# Nanobody edits against a DUF721 domain-containing protein

The target was a DUF721 domain-containing protein from Candidatus Moranbacteria.

Target sequence: MKSLRDLLNKKNVGKAAEADAKTIESVFFDVLGKELKNVERSDVREVKVKDKKILVRTIHPAVASEIWRKREKIKNKINEELGKETVEVIKAK

Starting nanobody, numbered sequentially: QVQLQESGGGLVQAGGSLRLSCAASGRTSRIVMYGWFRQAPGKEREFVATIRRVTGDTYYTDSVKGRFTISRDNAKNTVYLQMNSLKPDDTAVYYCAALLAYRDSSGKLRRELYWGQGTQVTVSS

In silico complex, binder last:
């Protein structure tokens, strides 16, 4: 049997699960491509990650509207992929 | 429900190299991270390295930085540990781990940790 302390020591797993802004941005684009098939990476001009928020600048209001409509699903999928409730808000313009 | 199978362990002289492999099967799409852990006789299992399945971001414990490299091949659902400049202190059973993440029916994010059976690495002086 594995050490009970090692199995219960979620600090090592939790620390390894932490994600920086670059990782969050990469996961955002992966999720976006899966959830919004008609949105290309080139339709997104900028992604900023700050204070548990993802701020998305797009090339067209129609793209921003699609992201906004699905923002909760996109957020939940991002956090699933990160393995932690890291992102709280997605804004698109 | 992920199964992990390690291979590549063995006996090697100090200063040598060894490459471990871990093949994942089952619900592999839910894996968010792979990891390697090790346990020497009479010691607690310790963290060695992790890699994020999708992004490839890595993290290492201090004692292996510069000597060990974790990598993955998502097409094969396989994670690797390249171990160079091996020392007798690296002698241990090495375990592959996979962290799964998913949402339950209430929307709560759940995390599950799965382990392989381990592979022995012995470094002789």

All structures and changes in binding described here were computed, not measured.

## Step 1: V32H

Binder Val32, in CDR1, rested against target Glu81. Our calculations indicated that V32H strongly disfavored complex formation, so the starting nanobody remained the parent sequence, the best design so far and the basis for the next edit. The variant could not be placed reliably on the target. Histidine may have been too bulky or polar for the spot.

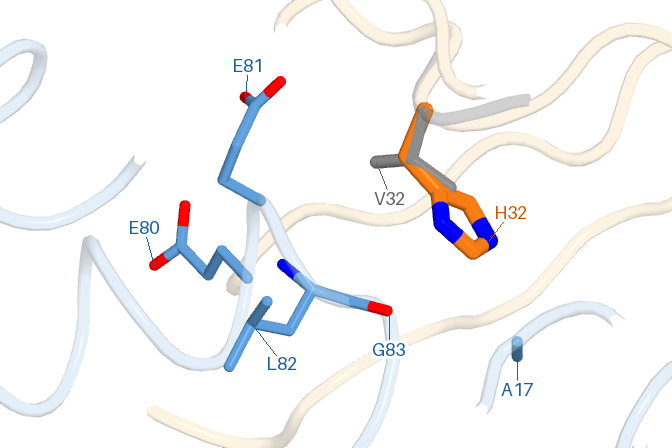
V32H laid onto the parent's pose, with the old side chain gray, the new one orange and target residues, including Glu80, Glu81 and Leu82, blue. Dashes in these pictures mark polar contacts in a single prediction; the description keeps to bonds found in a majority of the models.

## Step 2: L99M+R111F

In the binder's CDR3, Leu99 grazed target Val13, while Arg111 lay against target Gly83 and hydrogen-bonded to its backbone. Built from the parent sequence, the L99M+R111F variant was predicted to be much the weaker binder and was dropped. No dependable binding geometry emerged. Phenylalanine cannot supply arginine's hydrogen bond, but either edit could have caused the loss.

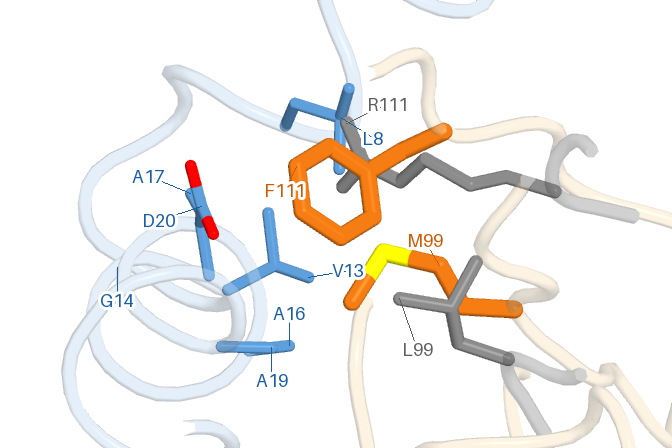
L99M+R111F, with target residues including Leu8, Val13, Ala16 and Asp20.

## Step 3: R52G+R111P

Binder Arg52, in CDR2, touched target Thr23 and Leu82 and hydrogen-bonded to the backbones of target Ala17 and Leu82. Binder Arg111 held target Gly83. Carrying R52G+R111P, the nanobody was expected to bind more weakly than the parent sequence, which was kept. Its placement was uncertain. Removing both long side chains, or altering loop flexibility with glycine and proline, may have been responsible.

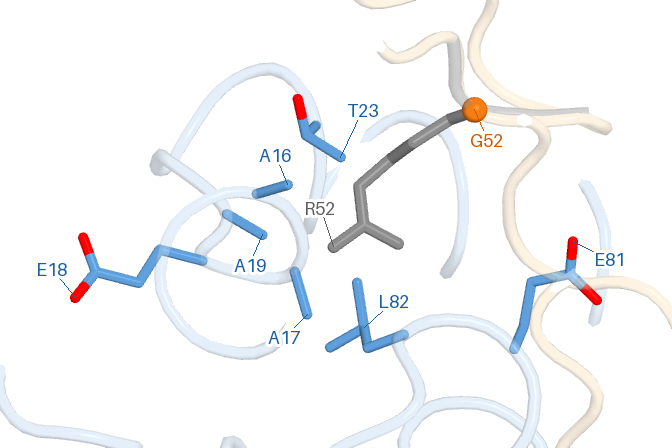
R52G laid onto the parent's pose, with target residues including Ala17, Thr23 and Leu82.

## Step 4: R52Y+R53T

These edits replaced binder Arg52, which touched target Ala17, Thr23 and Leu82, and its neighbor Arg53, which had no consistent partner. Checked in silico, R52Y+R53T looked like a large downgrade and was discarded. The complex was too uncertain to reveal new contacts, and the two edits' effects could not be separated.

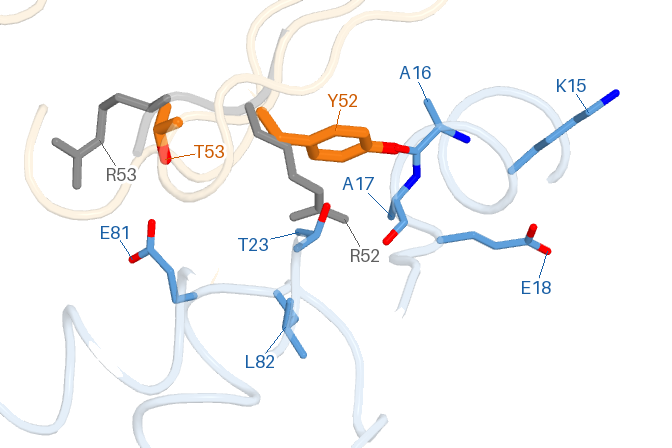
R52Y+R53T laid onto the parent's pose, with target residues including Ala17, Thr23, Glu81 and Leu82.

## Step 5: V54L

Binder Val54, in CDR2, leaned on target Glu81. V54L was a predicted gain for binding and entered the parent sequence. Leu54 kept that contact and also reached target Asp30, while the nanobody shifted and its Tyr59 met target Ala16. The longer side chain may have helped by spanning two helical stretches, since even acidic residues offer carbon atoms to pack against.

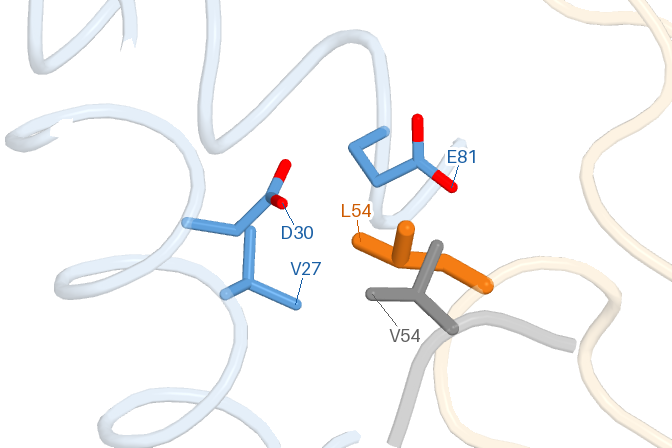
V54L with target Val27, Asp30 and Glu81.

## Step 6: R111S

Binder Arg111 hydrogen-bonded to the backbone of target Gly83 but also sat near another positive charge, target Arg5. R111S underperformed the parent sequence in the calculations and was not kept. Ser111 only brushed Gly83, although binder Leu109 gained contact with target Asn79. Losing arginine's reach apparently cost more than any relief from charge repulsion returned.

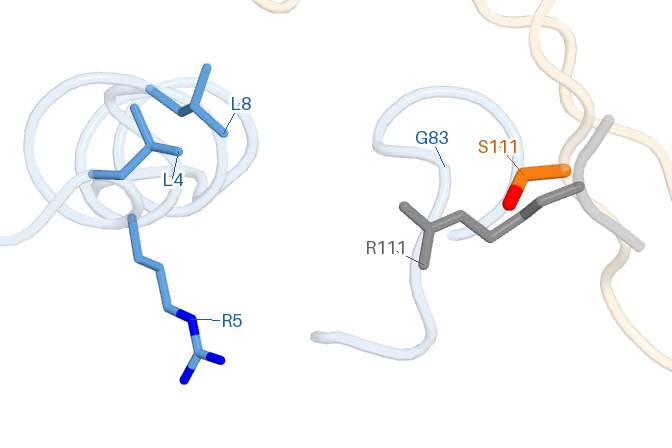
R111S with target Leu4, Arg5, Leu8 and Gly83.

## Step 7: R103Y

Binder Arg103, in CDR3, lay against target Asn76, hydrogen-bonded to its backbone and formed a salt bridge with target Glu85. Our calculations indicated that R103Y disfavored complex formation, so arginine stayed. Tyr103 touched target Asn76, Asn79 and Glu80, with hydrogen bonds to Glu85 and, through its own backbone, to Glu80. These contacts probably could not replace a positive charge beside an acidic patch.

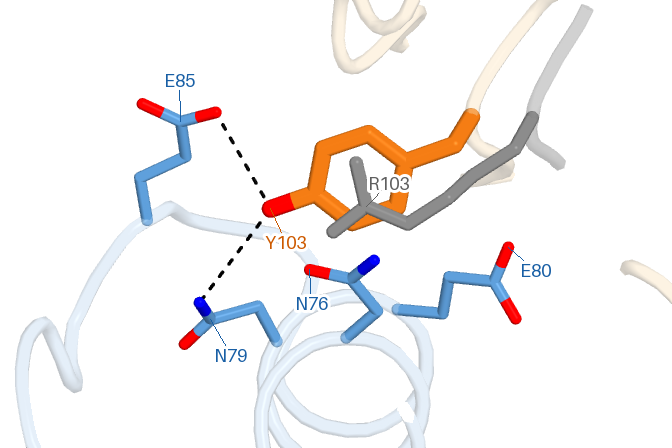
R103Y with target Asn76, Asn79, Glu80 and Glu85.

## Step 8: R53I

Binder Arg53 now made glancing contact with target Glu81. The R53I variant was modelled as a weaker binder than the parent sequence and was set aside. Ile53 found no lasting partner. The contacts explained little, though arginine may have offered longer-range attraction to the nearby acidic residues.

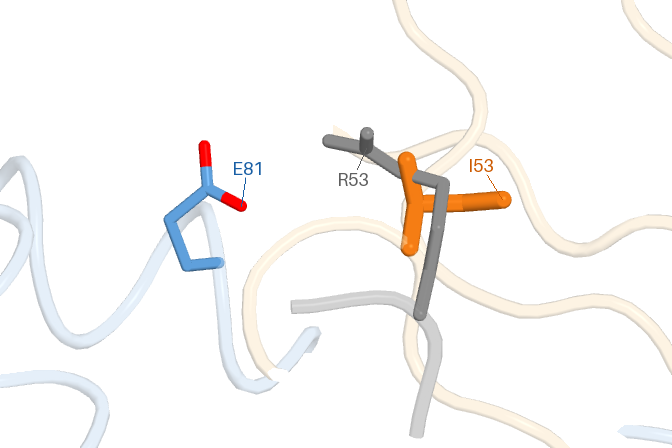
R53I with target Glu81.

## Step 9: L113E

Binder Leu113, in CDR3, sat against target Leu4. With L113E, the nanobody was expected to bind more strongly, and it became the parent sequence. Glu113 touched target Ser3 and Leu4 and hydrogen-bonded to the backbones of Leu4 and Arg5. A carboxylate suits the exposed backbone NH groups at the start of a helix, which may explain the gain.

The nanobody also moved. Its Met33 met target Leu4 and Leu8, and its Phe37 met target Lys2, while binder Phe47, Tyr59 and Trp115 left target Asn12, Ala16 and Leu7, respectively.

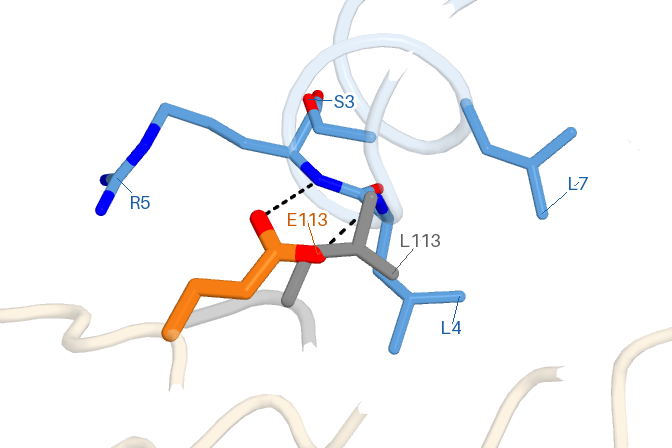
L113E with target Ser3, Leu4, Arg5 and Leu7.

## Step 10: Y59K+Y102S

Binder Tyr59 lay against target Leu7, and binder Tyr102 skimmed target Glu80. In silico, Y59K+Y102S looked like a severe downgrade and went no further. No trustworthy arrangement of the complex was found. Lost aromatic packing was a plausible cause, but neither edit was tested alone.

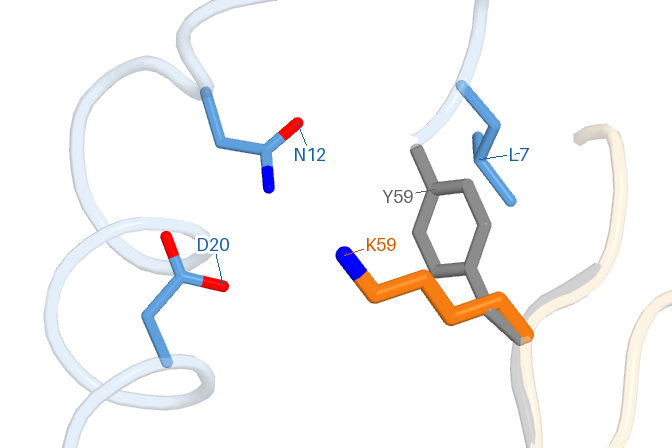
Y59K laid onto the parent's pose, with target Leu7, Asn12 and Asp20.

## Step 11: D57E+A98V

Binder Asp57 lightly touched target Thr23 and Ser26, and binder Ala98 just reached target Leu4. D57E+A98V was computed to be roughly binding-neutral, leaving the parent sequence unchanged. Glu57 rested against Thr23 and hydrogen-bonded to it, while Val98 stayed marginal. That gain may have been offset elsewhere, as binder Tyr59 left target Leu7 and binder Arg111 lost its hydrogen bond to target Gly83.

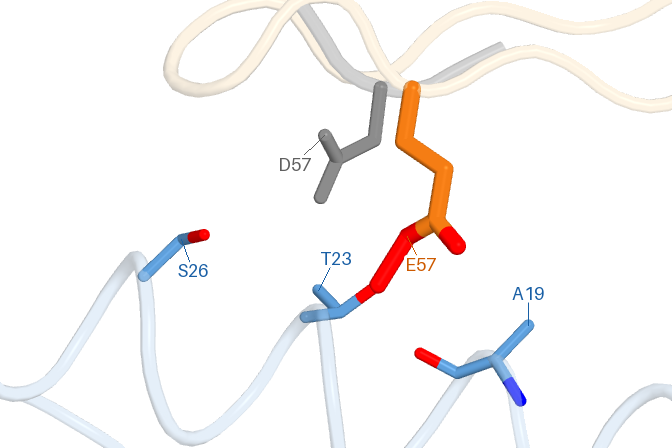
D57E with target Ala19, Thr23 and Ser26.

## Step 12: R52F

Binder Arg52 now contacted target Thr23 and Leu82 and hydrogen-bonded to the backbones of target Glu81 and Leu82. R52F fell far short of the parent sequence in predicted binding and was not adopted at this step. The nanobody shifted, bringing Phe52 onto target Leu8 and Val13 and binder Arg111 onto Leu8. Binder Val32, Leu54 and Tyr59 lost target Glu81, Asp30 and Leu7, respectively. In this version of CDR2, arginine's hydrogen bonds probably helped hold the loop in position.

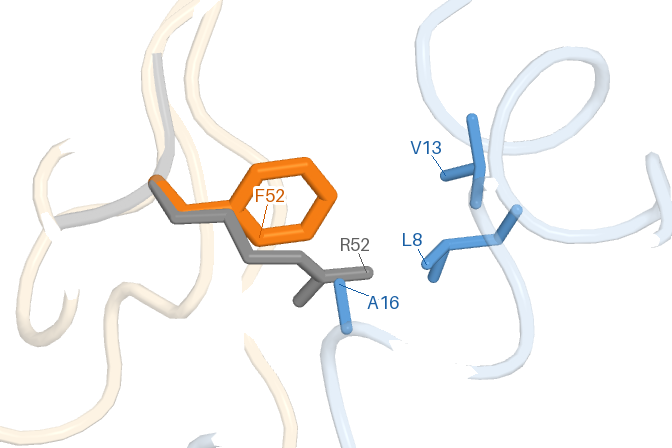
R52F with the old binder laid onto the new pose, showing target Leu8, Val13 and Ala16.

## Step 13: Y34D

Binder Tyr34, in CDR1, had only slight contact with target Leu4. Our calculations indicated that Y34D disfavored complex formation, and tyrosine was retained. Asp34 was equally peripheral, but a salt bridge between binder Arg30 and target Glu80 disappeared. The effect may have been indirect, with tyrosine supporting the shape of CDR1.

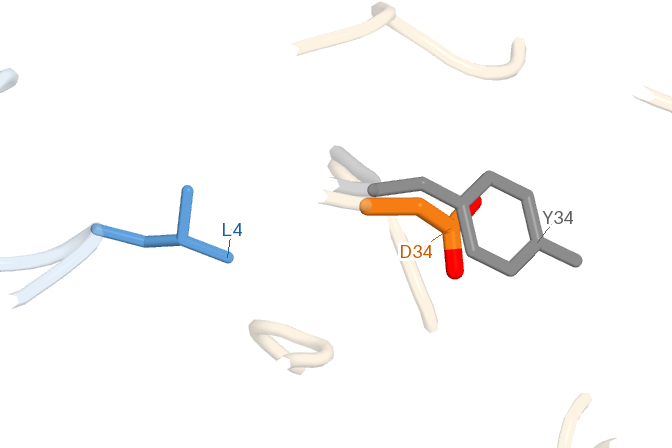
Y34D with target Leu4.

## Step 14: R52F+T55V+D57N

Binder Arg52 engaged target Thr23, Glu81 and Leu82. Binder Thr55 rested on target Ser26 and Val27, and binder Asp57 grazed Thr23 and Ser26. Built from the parent sequence, the R52F+T55V+D57N variant was predicted to be the stronger binder and replaced it.

This time Phe52 stayed against Thr23 and Leu82. Val55 kept threonine's contacts and added target Asp30, which binder Leu54 released. Asn57 lay against Thr23 and hydrogen-bonded to both it and Ser26. Because R52F alone had fared so poorly, one or both accompanying edits probably anchored the loop where the ring could pack usefully.

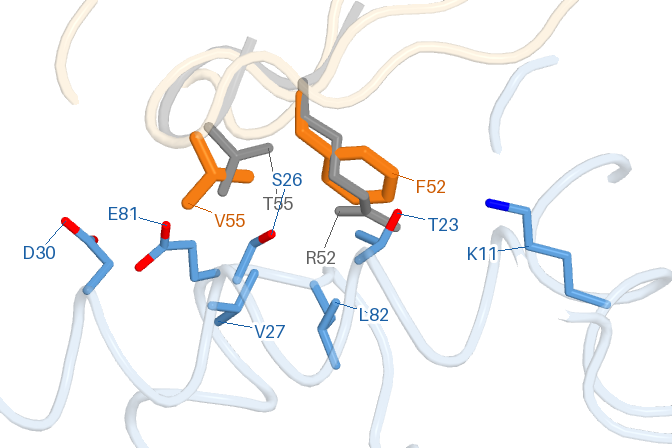
R52F+T55V, with target residues including Thr23, Ser26, Val27, Asp30 and Leu82.

## Step 15: A101Q+L109V

In CDR3, binder Ala101 brushed target Glu80 and Gly83, while binder Leu109 lay across target Glu80, Gly83, Lys84 and Glu85. Carrying A101Q+L109V, the nanobody was expected to bind far more weakly than the parent sequence, and both edits were dropped. Its position on the target was unresolved. Glutamine may have crowded the site, or valine may have been too short to cover it.

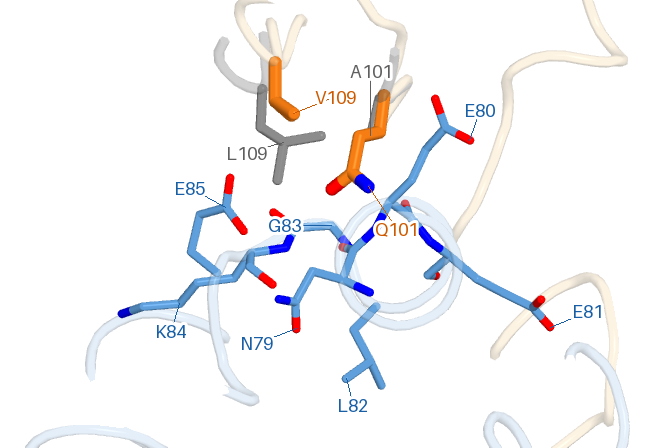
A101Q+L109V laid onto the parent's pose, with target Asn79 through Glu85.

## Step 16: R103H

Binder Arg103 still held target Asn76 and formed its salt bridge with target Glu85. Checked computationally, R103H looked like a major downgrade, so the parent sequence stood. No reliable complex emerged. Histidine is shorter than arginine and, like tyrosine, mostly uncharged, so both replacements suggested that this position benefited from a long, positive side chain.

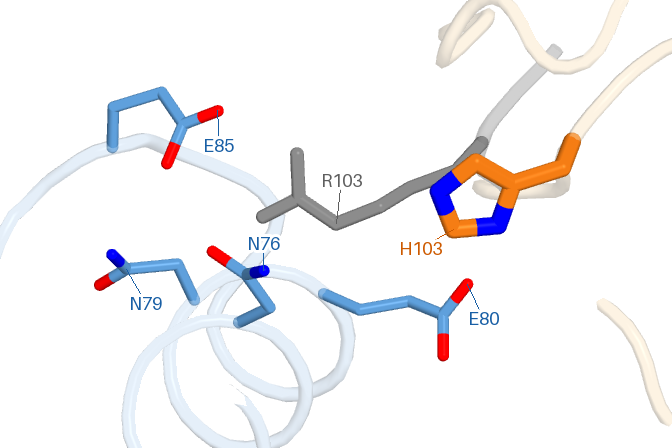
R103H laid onto the parent's pose, with target Asn76, Asn79, Glu80 and Glu85.

## Step 17: L54I+A97S

Binder Leu54 touched target Glu81, and binder Ala97 touched target Leu4. L54I+A97S was a computed gain for binding, and both edits were kept. Ile54 and Ser97 had the same partners as their predecessors, so the contacts did not explain the gain, and neither edit could be credited alone.

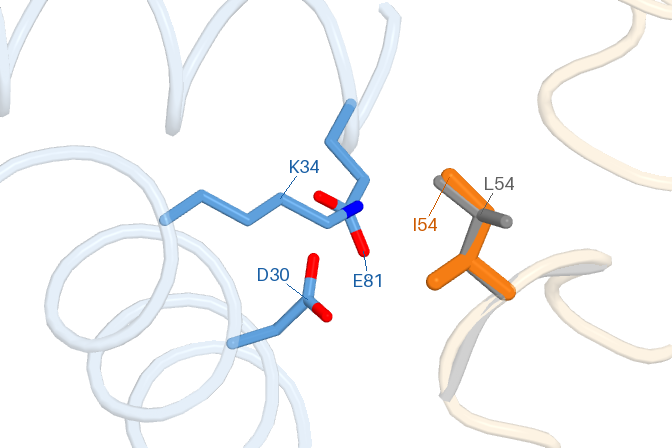
L54I with target Asp30, Lys34 and Glu81.

## The combined edits: R52F+V54I+T55V+D57N+A97S+L113E

The step 17 variant was the best design overall. It was predicted to bind far better than the starting nanobody, and its interface was modelled with confidence.

Final sequence: QVQLQESGGGLVQAGGSLRLSCAASGRTSRIVMYGWFRQAPGKEREFVATIFRIVGNTYYTDSVKGRFTISRDNAKNTVYLQMNSLKPDDTAVYYCSALLAYRDSSGKLRREEYWGQGTQVTVSS

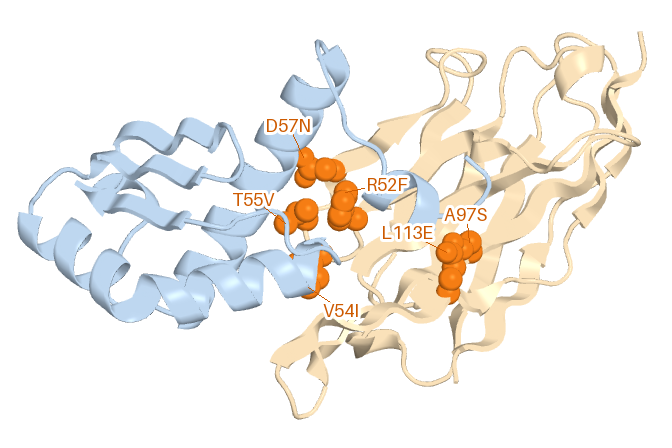
The whole final complex, with the target pale blue, the binder pale orange and the side chains that differ from the start as orange spheres.

## What this target wants from a binder

At the target's N-terminal helix, the predictions favored glutamate at binder position 113, accepting backbone hydrogen bonds from target Leu4 and Arg5. Nearby, nonpolar binder Met33, Phe37, Phe47 and Leu99 covered target Leu4, Leu7 and Leu8.

Around target Thr23 to Asp30, Glu81 and Leu82, they favored a CDR2 combining nonpolar Phe52, Ile54 and Val55 with hydrogen-bonding Asn57 and Tyr59. Phenylalanine at 52 was favored only alongside Val55 and Asn57; without them, arginine was preferred.

Along target Asn76 to Glu85, they favored binder Arg103 for pairing with the glutamates, Leu109 for covering the loop, Arg111 for reaching Gly83 and a compact Val32 against Glu81.

The predictions argued against histidine at binder position 32, removing the charge at 103 or shortening 111. They also discouraged treating lightly contacting residues as free to change, since R53I and Y34D each weakened modelled binding.